The starting design is a 79-residue minibinder, mostly helical with a strand near its end, set against a diguanylate cyclase from Pseudoalteromonas phenolica.

The target, possibly one domain of the enzyme: MGDMVIKQFAILMKQCAREQDLVCRSGGEEFLIFLPNIECDVAFKIAERLRKNIAAHDFGMVGHVTTSIGIARWPDVSDDIDTVLKQADRALYSAKEAGRNRTHLIEAC

The starting binder: DDDEIDEIIEAIARGNPEDAEAVAKAFLSNLKSAAEGGDADEIIKRLKRFLKKIKKLKDEELRRELLNSISAYIIKIDI

A model of the two together, with the target as the first chain:
């Protein structure tokens, strides 16, 4: 995935995120977004809006791509951020196994 | 920068309930500046430092309030 596509992802993510949200790259074609001070149903709506906007976007030579999204809450259940990141990874993997292009939460709202 | 992080750590350690909102705003602002650099590892590293100090607070209500102020959903996105 080229630099142009990554820049377009960043733009799309920032368009869906609030000013207080933290958008960062965790490696390769993987991103992390922290949504502070937010309710579960709103976090899910933001993720769904992002997923749908990315799927609808024409990335030029690459064409259209889809994303899978995993969501976990931090630090409600655990003091250990690494544990919550693993939970988000598990939700992401679950979304991929379910057929990709979807959003899964580790814990339902 | 390290000086800002140290100031935030010191403010957490003081444990003043009157400062809770200001302390929460300060560390969230510090995390946002790290996010502009685009490195998840730096954000996670700073979060761990702040959480370590918050967890040591004896005032259970203040500790819970500061933890709740960073109550967040973590979204992982992969193509």
């Amino acid at each position: 995935m080229g630099d142009m596509v990554i820049k377009q992802f960043a733009i799309l993510m920032k368009q869906c995120a609030r000013e207080q949200d933290l958008v960062c790259r965790s490696g390769g074609e993987e991103f992390l977004i922290f949504l502070p001070n937010i309710e579960c149903d709103v976090a899910f709506k933001i993720a769904e809006r992002l997923r749908k906007n990315i799927a609808a976007h024409d990335f030029g030579m690459v064409g259209h791509v889809t994303t899978s999204i995993g969501i976990a809450r931090w630090p409600d259940v655990s003091d250990d951020i690494d544990t919550v990141l693993k939970q988000a990874d598990r939700a992401l993997y679950s979304a991929k196994e379910a057929g990709r292009n979807r959003t899964h939460l580790i814990e339902a709202c | 920068d390290d000086d800002e992080i140290d100031e935030i750590i010191e403010a957490i350690a003081r444990g003043n309930p009157e400062d809770a909102e200001a302390v929460a705003k300060a560390f969230l602002s510090n995390l946002k500046s790290a996010a502009e650099g685009g490195d998840a590892d730096e954000i996670i590293k700073r979060l761990k430092r702040f959480l370590k100090k918050i967890k040591k607070l004896k005032d259970e209500e203040l500790r819970r309030e500061l933890l709740n102020s960073i109550s967040a959903y973590i979204i992982k996105i992969d193509i």

Binder residues 72 to 78 lie between target strands, making backbone hydrogen bonds on both sides. Binder Tyr73, Ile75 and Ile77 point to one face of this shared sheet, Ile74 and Lys76 to the other. The binder's helices cover target Leu22, Phe34 and Trp74. All structures and binding outcomes here are predicted, not measured.

## Round 1: L47I and I75L

Does the L47I, I75L version bind better than the start? Yes, predicted binding improves, and both substitutions carry forward.

Binder Ile47 keeps target Phe34 and Trp74 and adds Ile81, while binder Leu75 adds target Ile69. Moving a side chain's branch point may improve the fit without adding bulk, though either change could be responsible.

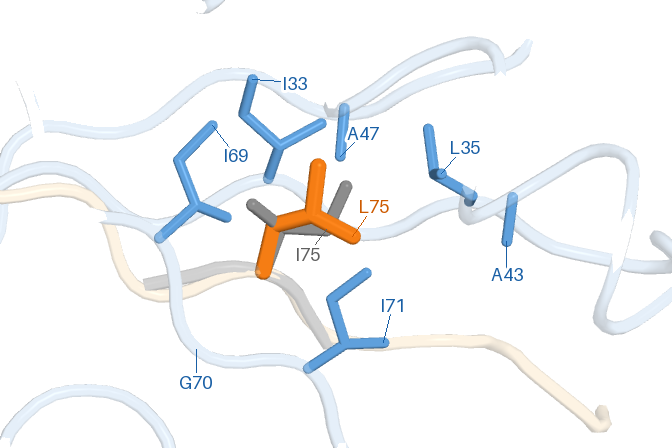
I75L beside target Leu35, Ala47, Ile69 and Ile71, with the old side chain gray, the new one orange and target residues blue. The close-ups each come from a single predicted structure, whose polar contacts are dashed; the text counts only contacts that most of the models share.

## Round 2: D78N and I79T

What is the net effect of D78N with I79T? None is predicted, so neither is adopted.

Binder Asp78 forms a salt bridge with target Lys96 but sits near the like-charged Glu30; asparagine hydrogen-bonds to both. The lost attraction and relieved repulsion may cancel. Binder Thr79 leaves target Met1 and hydrogen-bonds to Glu29.

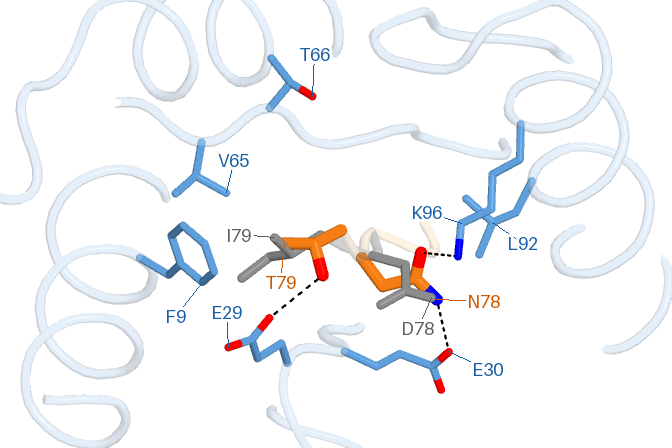
D78N and I79T with target Phe9, Glu29, Glu30 and Lys96.

## Round 3: L67M and I77M

Would L67M with I77M hurt the binder's grip? No, it is expected to hold steady, and the best design so far stands.

Binder Met67 adds target Pro75, and binder Met77 trades target Thr67 for Phe9. Flexible methionine seems to fit this greasy pocket, though binder Asp78 loses its backbone bond to target Ser68.

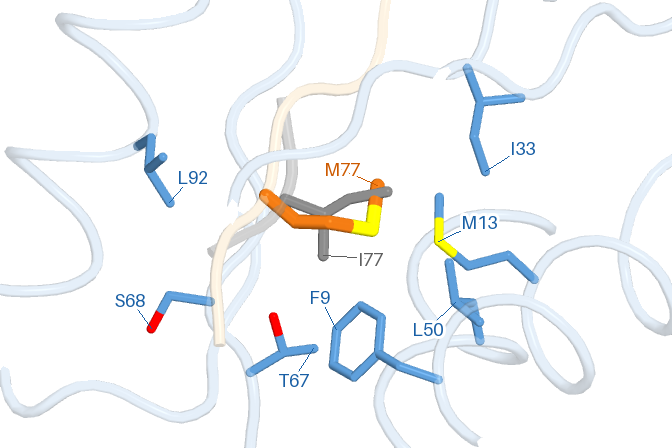
I77M among target Phe9, Met13, Ile33 and Leu50.

## Round 4: K76F and I77Y

K76F with I77Y: keep or toss? Toss; modelled binding worsens.

Binder Phe76 reaches target Leu92 but gives up lysine's salt bridges to target Glu30 and Asp89. Binder Tyr77 adds target Phe9 and Phe31, yet brings bulk and a hydroxyl into a nonpolar pocket. Either cost could outweigh the added packing.

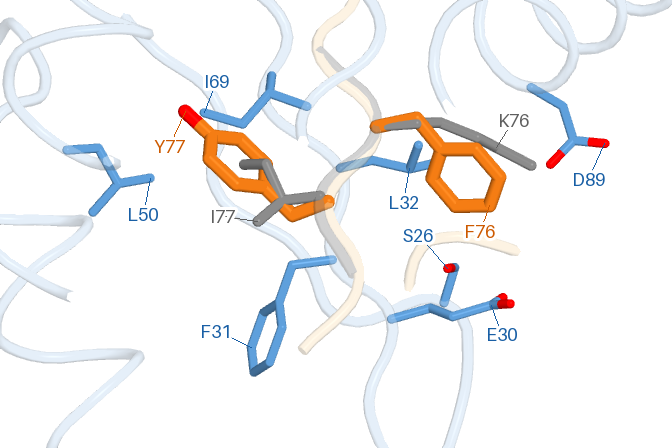
K76F and I77Y with target Glu30, Phe31, Leu50 and Asp89.

## Round 5: V23I and A72M

Do V23I and A72M improve on the best design so far? Yes, computed binding improves, and both stay.

Binder Ala72 packs only against target Pro36, whereas methionine also reaches Phe34 and Trp74. Binder position 23 has no lasting target contact before or after, so covering those rings is the likelier explanation, though it is not tested alone.

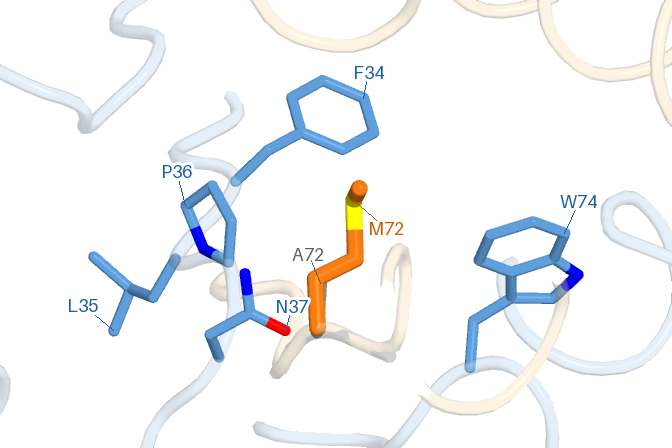
A72M beside target Phe34, Pro36 and Trp74.

## Round 6: S69L, K76A and D78S

What do S69L, K76A and D78S together do to binding? They bring a predicted gain, and all carry forward.

Binder Ala76 loses the salt bridge to target Asp89 and sits against Ala88 and Leu92. Binder Ser78 hydrogen-bonds to target Lys96 without putting a negative charge near Glu30. Binder Leu69 only grazes target Asn37, losing a backbone bond. Small, neutral residues may suit this face of the strand, but the credit cannot be divided.

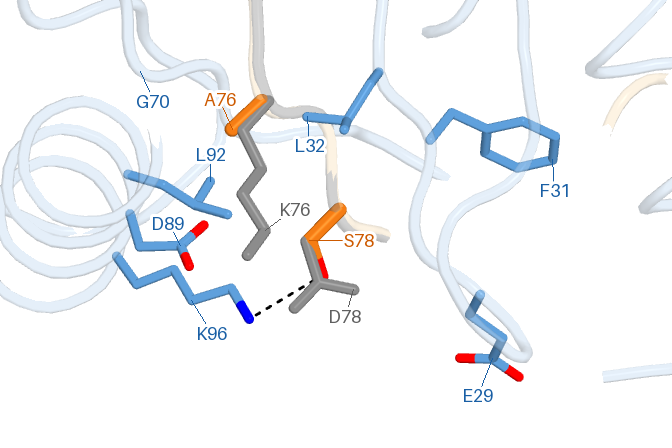
K76A and D78S with target Leu32, Asp89, Leu92 and Lys96.

## Round 7: I43V, Y73D and I79N

Would I43V, Y73D and I79N loosen the binder's hold? No, predicted binding is about the same; none is retained.

Binder Val43 keeps target Phe34 but loses Leu22 and Cys24. Binder Asp73 gives up target Glu39 and Cys40 while forming a salt bridge with target Arg73, and binder Asn79 exchanges some packing for new hydrogen bonds. The polar gains may offset the losses.

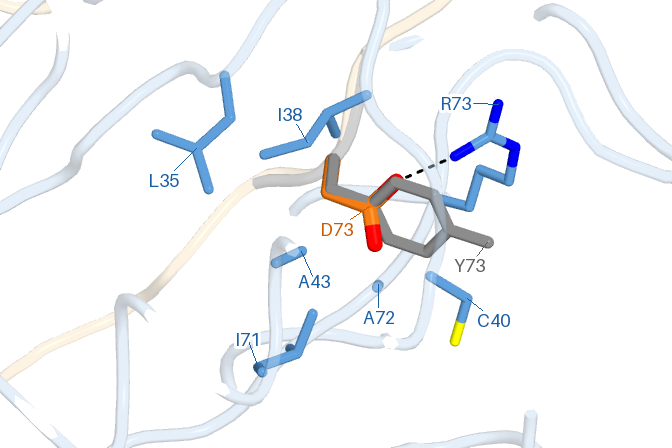
Y73D with target Leu35, Ile38, Cys40 and Arg73.

## Round 8: A35Y, S71Y and I74L

Are A35Y, S71Y and I74L worth keeping? No, binding worsens in the model.

Both tyrosines add contacts, and binder Leu74 still touches target Phe34 and Leu85. However, binder Leu31 leaves target Leu22, and binder Lys32 and Ala40 lose bonds to the target's backbone. The added bulk may nudge the helices out of place.

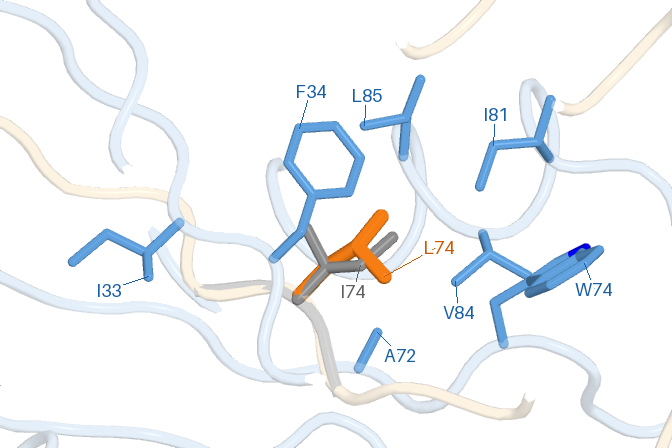
I74L among target Phe34, Trp74, Val84 and Leu85.

## Round 9: L51V and Y73D

Does the L51V, Y73D version bind better? No, it is predicted to be on a par, and is set aside.

Binder Val51 still reaches target Trp74 and Asp79, so leucine's length seems dispensable. Binder Asp73 again pairs with target Arg73, plausibly compensating for the missing ring.

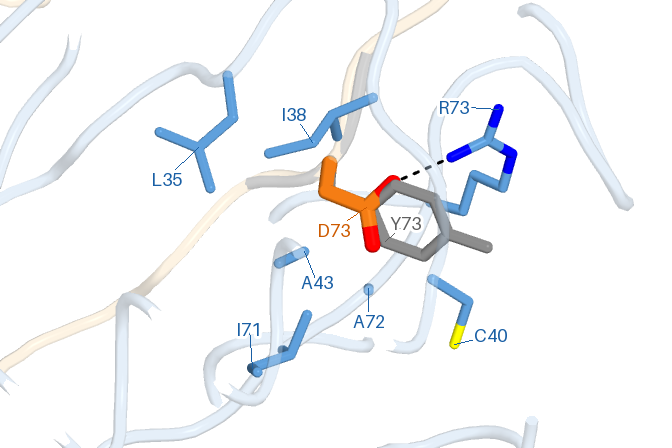
Y73D beside target Ala43, Ile71 and Arg73.

## Round 10: L31Y and A35M

What is the net result of L31Y with A35M? A large loss in predicted binding, so both are dropped.

Binder Leu31 and Ala35 both rest on target Leu22, but neither replacement holds any steady target contact. This closely fitting helix face probably lacks room for the larger pair.

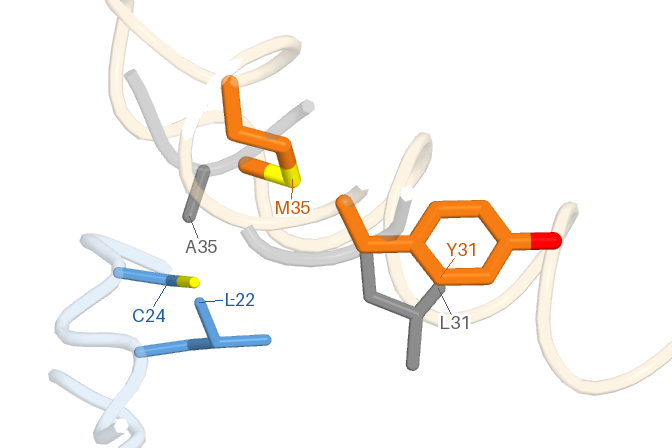
L31Y and A35M with target Leu22 and Cys24.

## Round 11: L31A and Y73H

Would L31A with Y73H hurt the grip? Yes, it is expected to weaken, and neither stays.

Binder Ala31 hardly reaches target Leu22, and binder Lys32 and Lys55 lose their bonds to target Asp21 and Asp79, respectively. Binder His73 keeps most of tyrosine's neighbours but no longer packs against target Leu35. Either substitution could be at fault.

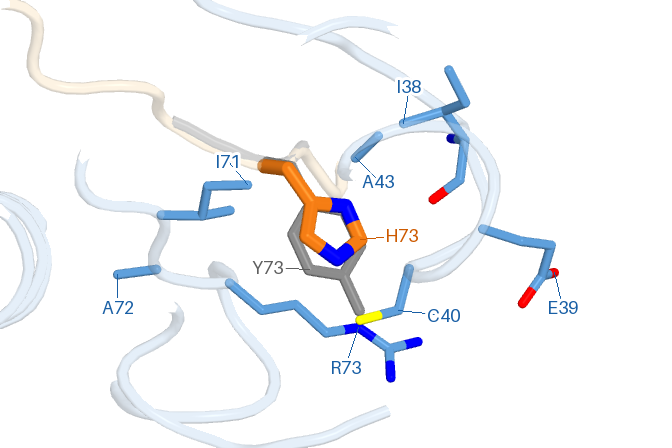
Y73H among target Ile38, Glu39, Cys40 and Arg73.

## Round 12: L31W and M72D

L31W with M72D: keep or toss? Toss; computed binding declines.

Binder Asp72 makes new bonds to the target's backbone but abandons methionine's packing against target Phe34, Pro36 and Trp74, a patch probably ill suited to a charge. Binder Trp31 still touches target Leu22, although binder Ala35 no longer does.

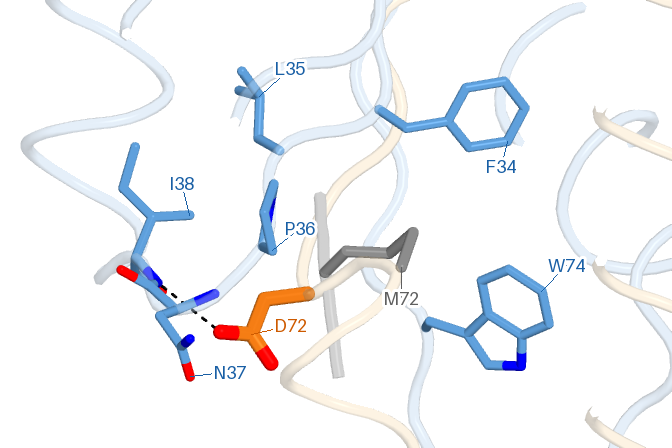
M72D with target Phe34, Pro36, Asn37 and Trp74.

## Round 13: I43S and I70F

Does binding improve with I43S and I70F? No, it falls sharply in the prediction, and both are discarded.

Binder Ile43 spans target Leu22, Cys24 and Phe34; small, polar serine loses them all, and nearby backbone bonds to target Arg25 also go. Binder Phe70 only brushes target Trp74, where isoleucine packed. Losing these hydrophobic supports likely explains the drop.

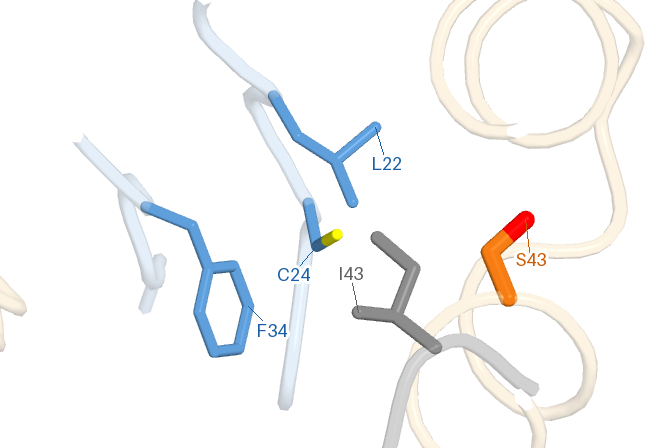
I43S with target Leu22, Cys24 and Phe34.

## Round 14: I70L, L75I and I79V

What is the combined effect of I70L, L75I and I79V? No net change is predicted, so the best design so far stands.

Binder Leu70 eases away from target Trp74, binder Ile75 loses packing with target Ile33 and Ile69, and binder Val79 trades target Glu29 for Val65. Similar aliphatic residues appear tolerated, even when one undoes a round 1 substitution.

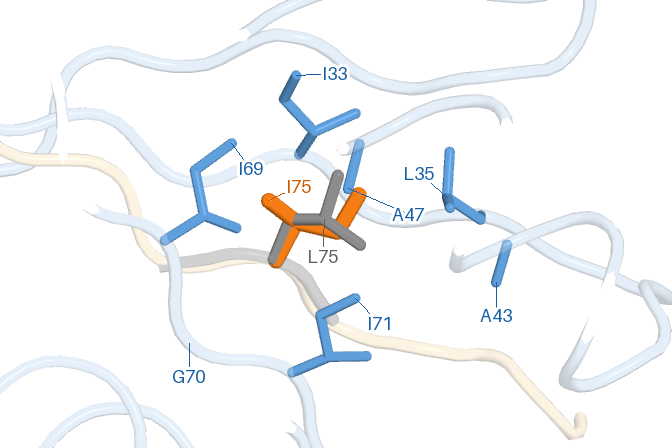
L75I among target Ile33, Leu35, Ile69 and Ile71.

## Round 15: L31A and L51V

Would L31A with L51V weaken binding? No, it holds steady in the model, though neither is adopted.

Binder Ala31 again scarcely meets target Leu22, while binder Val51 keeps target Trp74 but loses Asp79. Tolerance of L31A here suggests that round 11's loss comes from Y73H, or from that particular pairing.

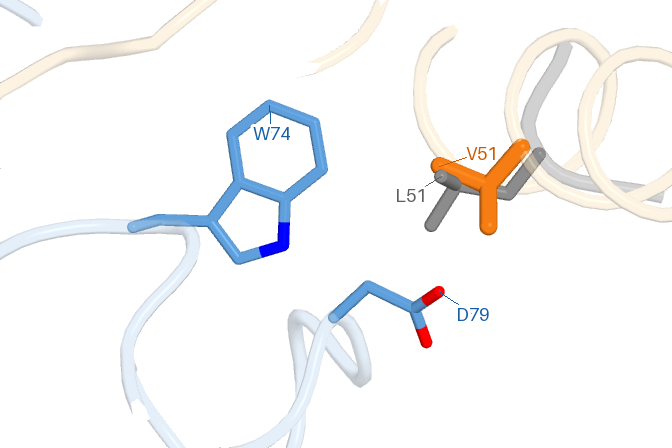
L51V beside target Trp74 and Asp79.

## Round 16: D39E, Y73N and I74T

Should D39E, Y73N and I74T stay or go? They go; predicted binding worsens.

Binder Asn73 loses packing with target Cys40 and Ile71, among others, and binder Thr74 loses target Leu85. Binder position 39 remains at the fringe, so thinner hydrophobic packing along the strand is the likelier cause.

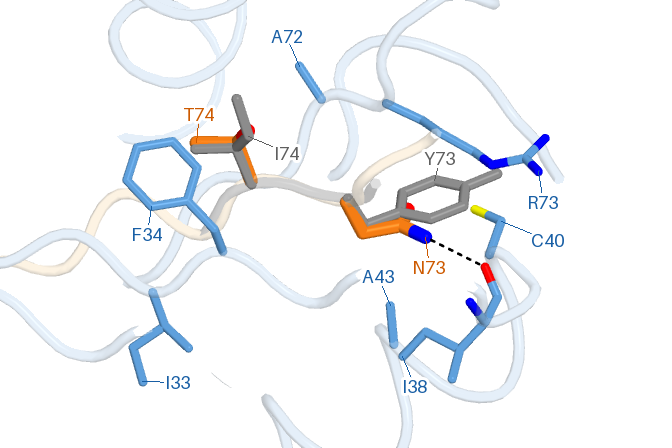
Y73N and I74T with target Phe34, Ile38, Cys40 and Arg73.

## Round 17: N68D and I79T

Does the N68D, I79T version beat the best design so far? No, modelled binding is level, and neither is kept.

Binder Asp68 merely skims target Arg73. Binder Thr79 retains target Met1 and Phe9 and hydrogen-bonds to Glu29, again suggesting a permissive chain end.

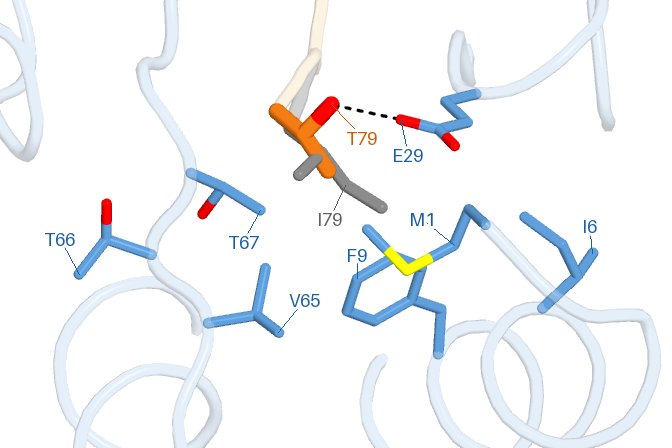
I79T with target Met1, Phe9 and Glu29.

## What this target wants

The best design overall comes from round 6. It carries V23I, L47I, S69L, A72M, I75L, K76A and D78S, and is predicted to bind far better than the start, with a confidently modelled interface.

Its sequence: DDDEIDEIIEAIARGNPEDAEAIAKAFLSNLKSAAEGGDADEIIKRIKRFLKKIKKLKDEELRRELLNLISMYILAISI

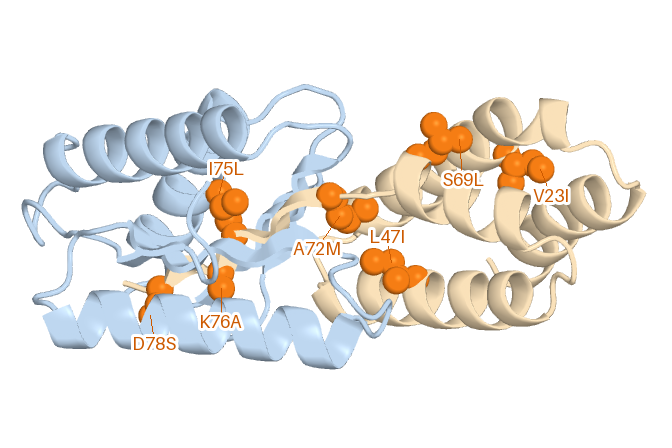
The final complex, with the target pale blue, the binder pale orange and side chains that differ from the start as orange spheres.

The predictions favor a binder strand that joins the target's sheet and supplies well-fitting hydrophobic side chains: methionine at 72 against target Phe34 and Trp74, isoleucine at 74, leucine or isoleucine at 75, and isoleucine or methionine at 77. Binder position 73 suits tyrosine, or aspartate paired with target Arg73. Small, neutral residues do well at binder positions 76 and 78, while 79 accepts both polar and nonpolar ones.

On the binder's helices, they favor a compact Ala35 against target Leu22 and aliphatic residues at binder positions 43, 47, 51 and 70. They disfavor designs with bulk at 31 and 35, aromatics at 76 and 77, aspartate at 72, polar residues at both 73 and 74, or serine at 43 with phenylalanine at 70. Because the substitutions always come in groups, each preference at a single position remains an inference.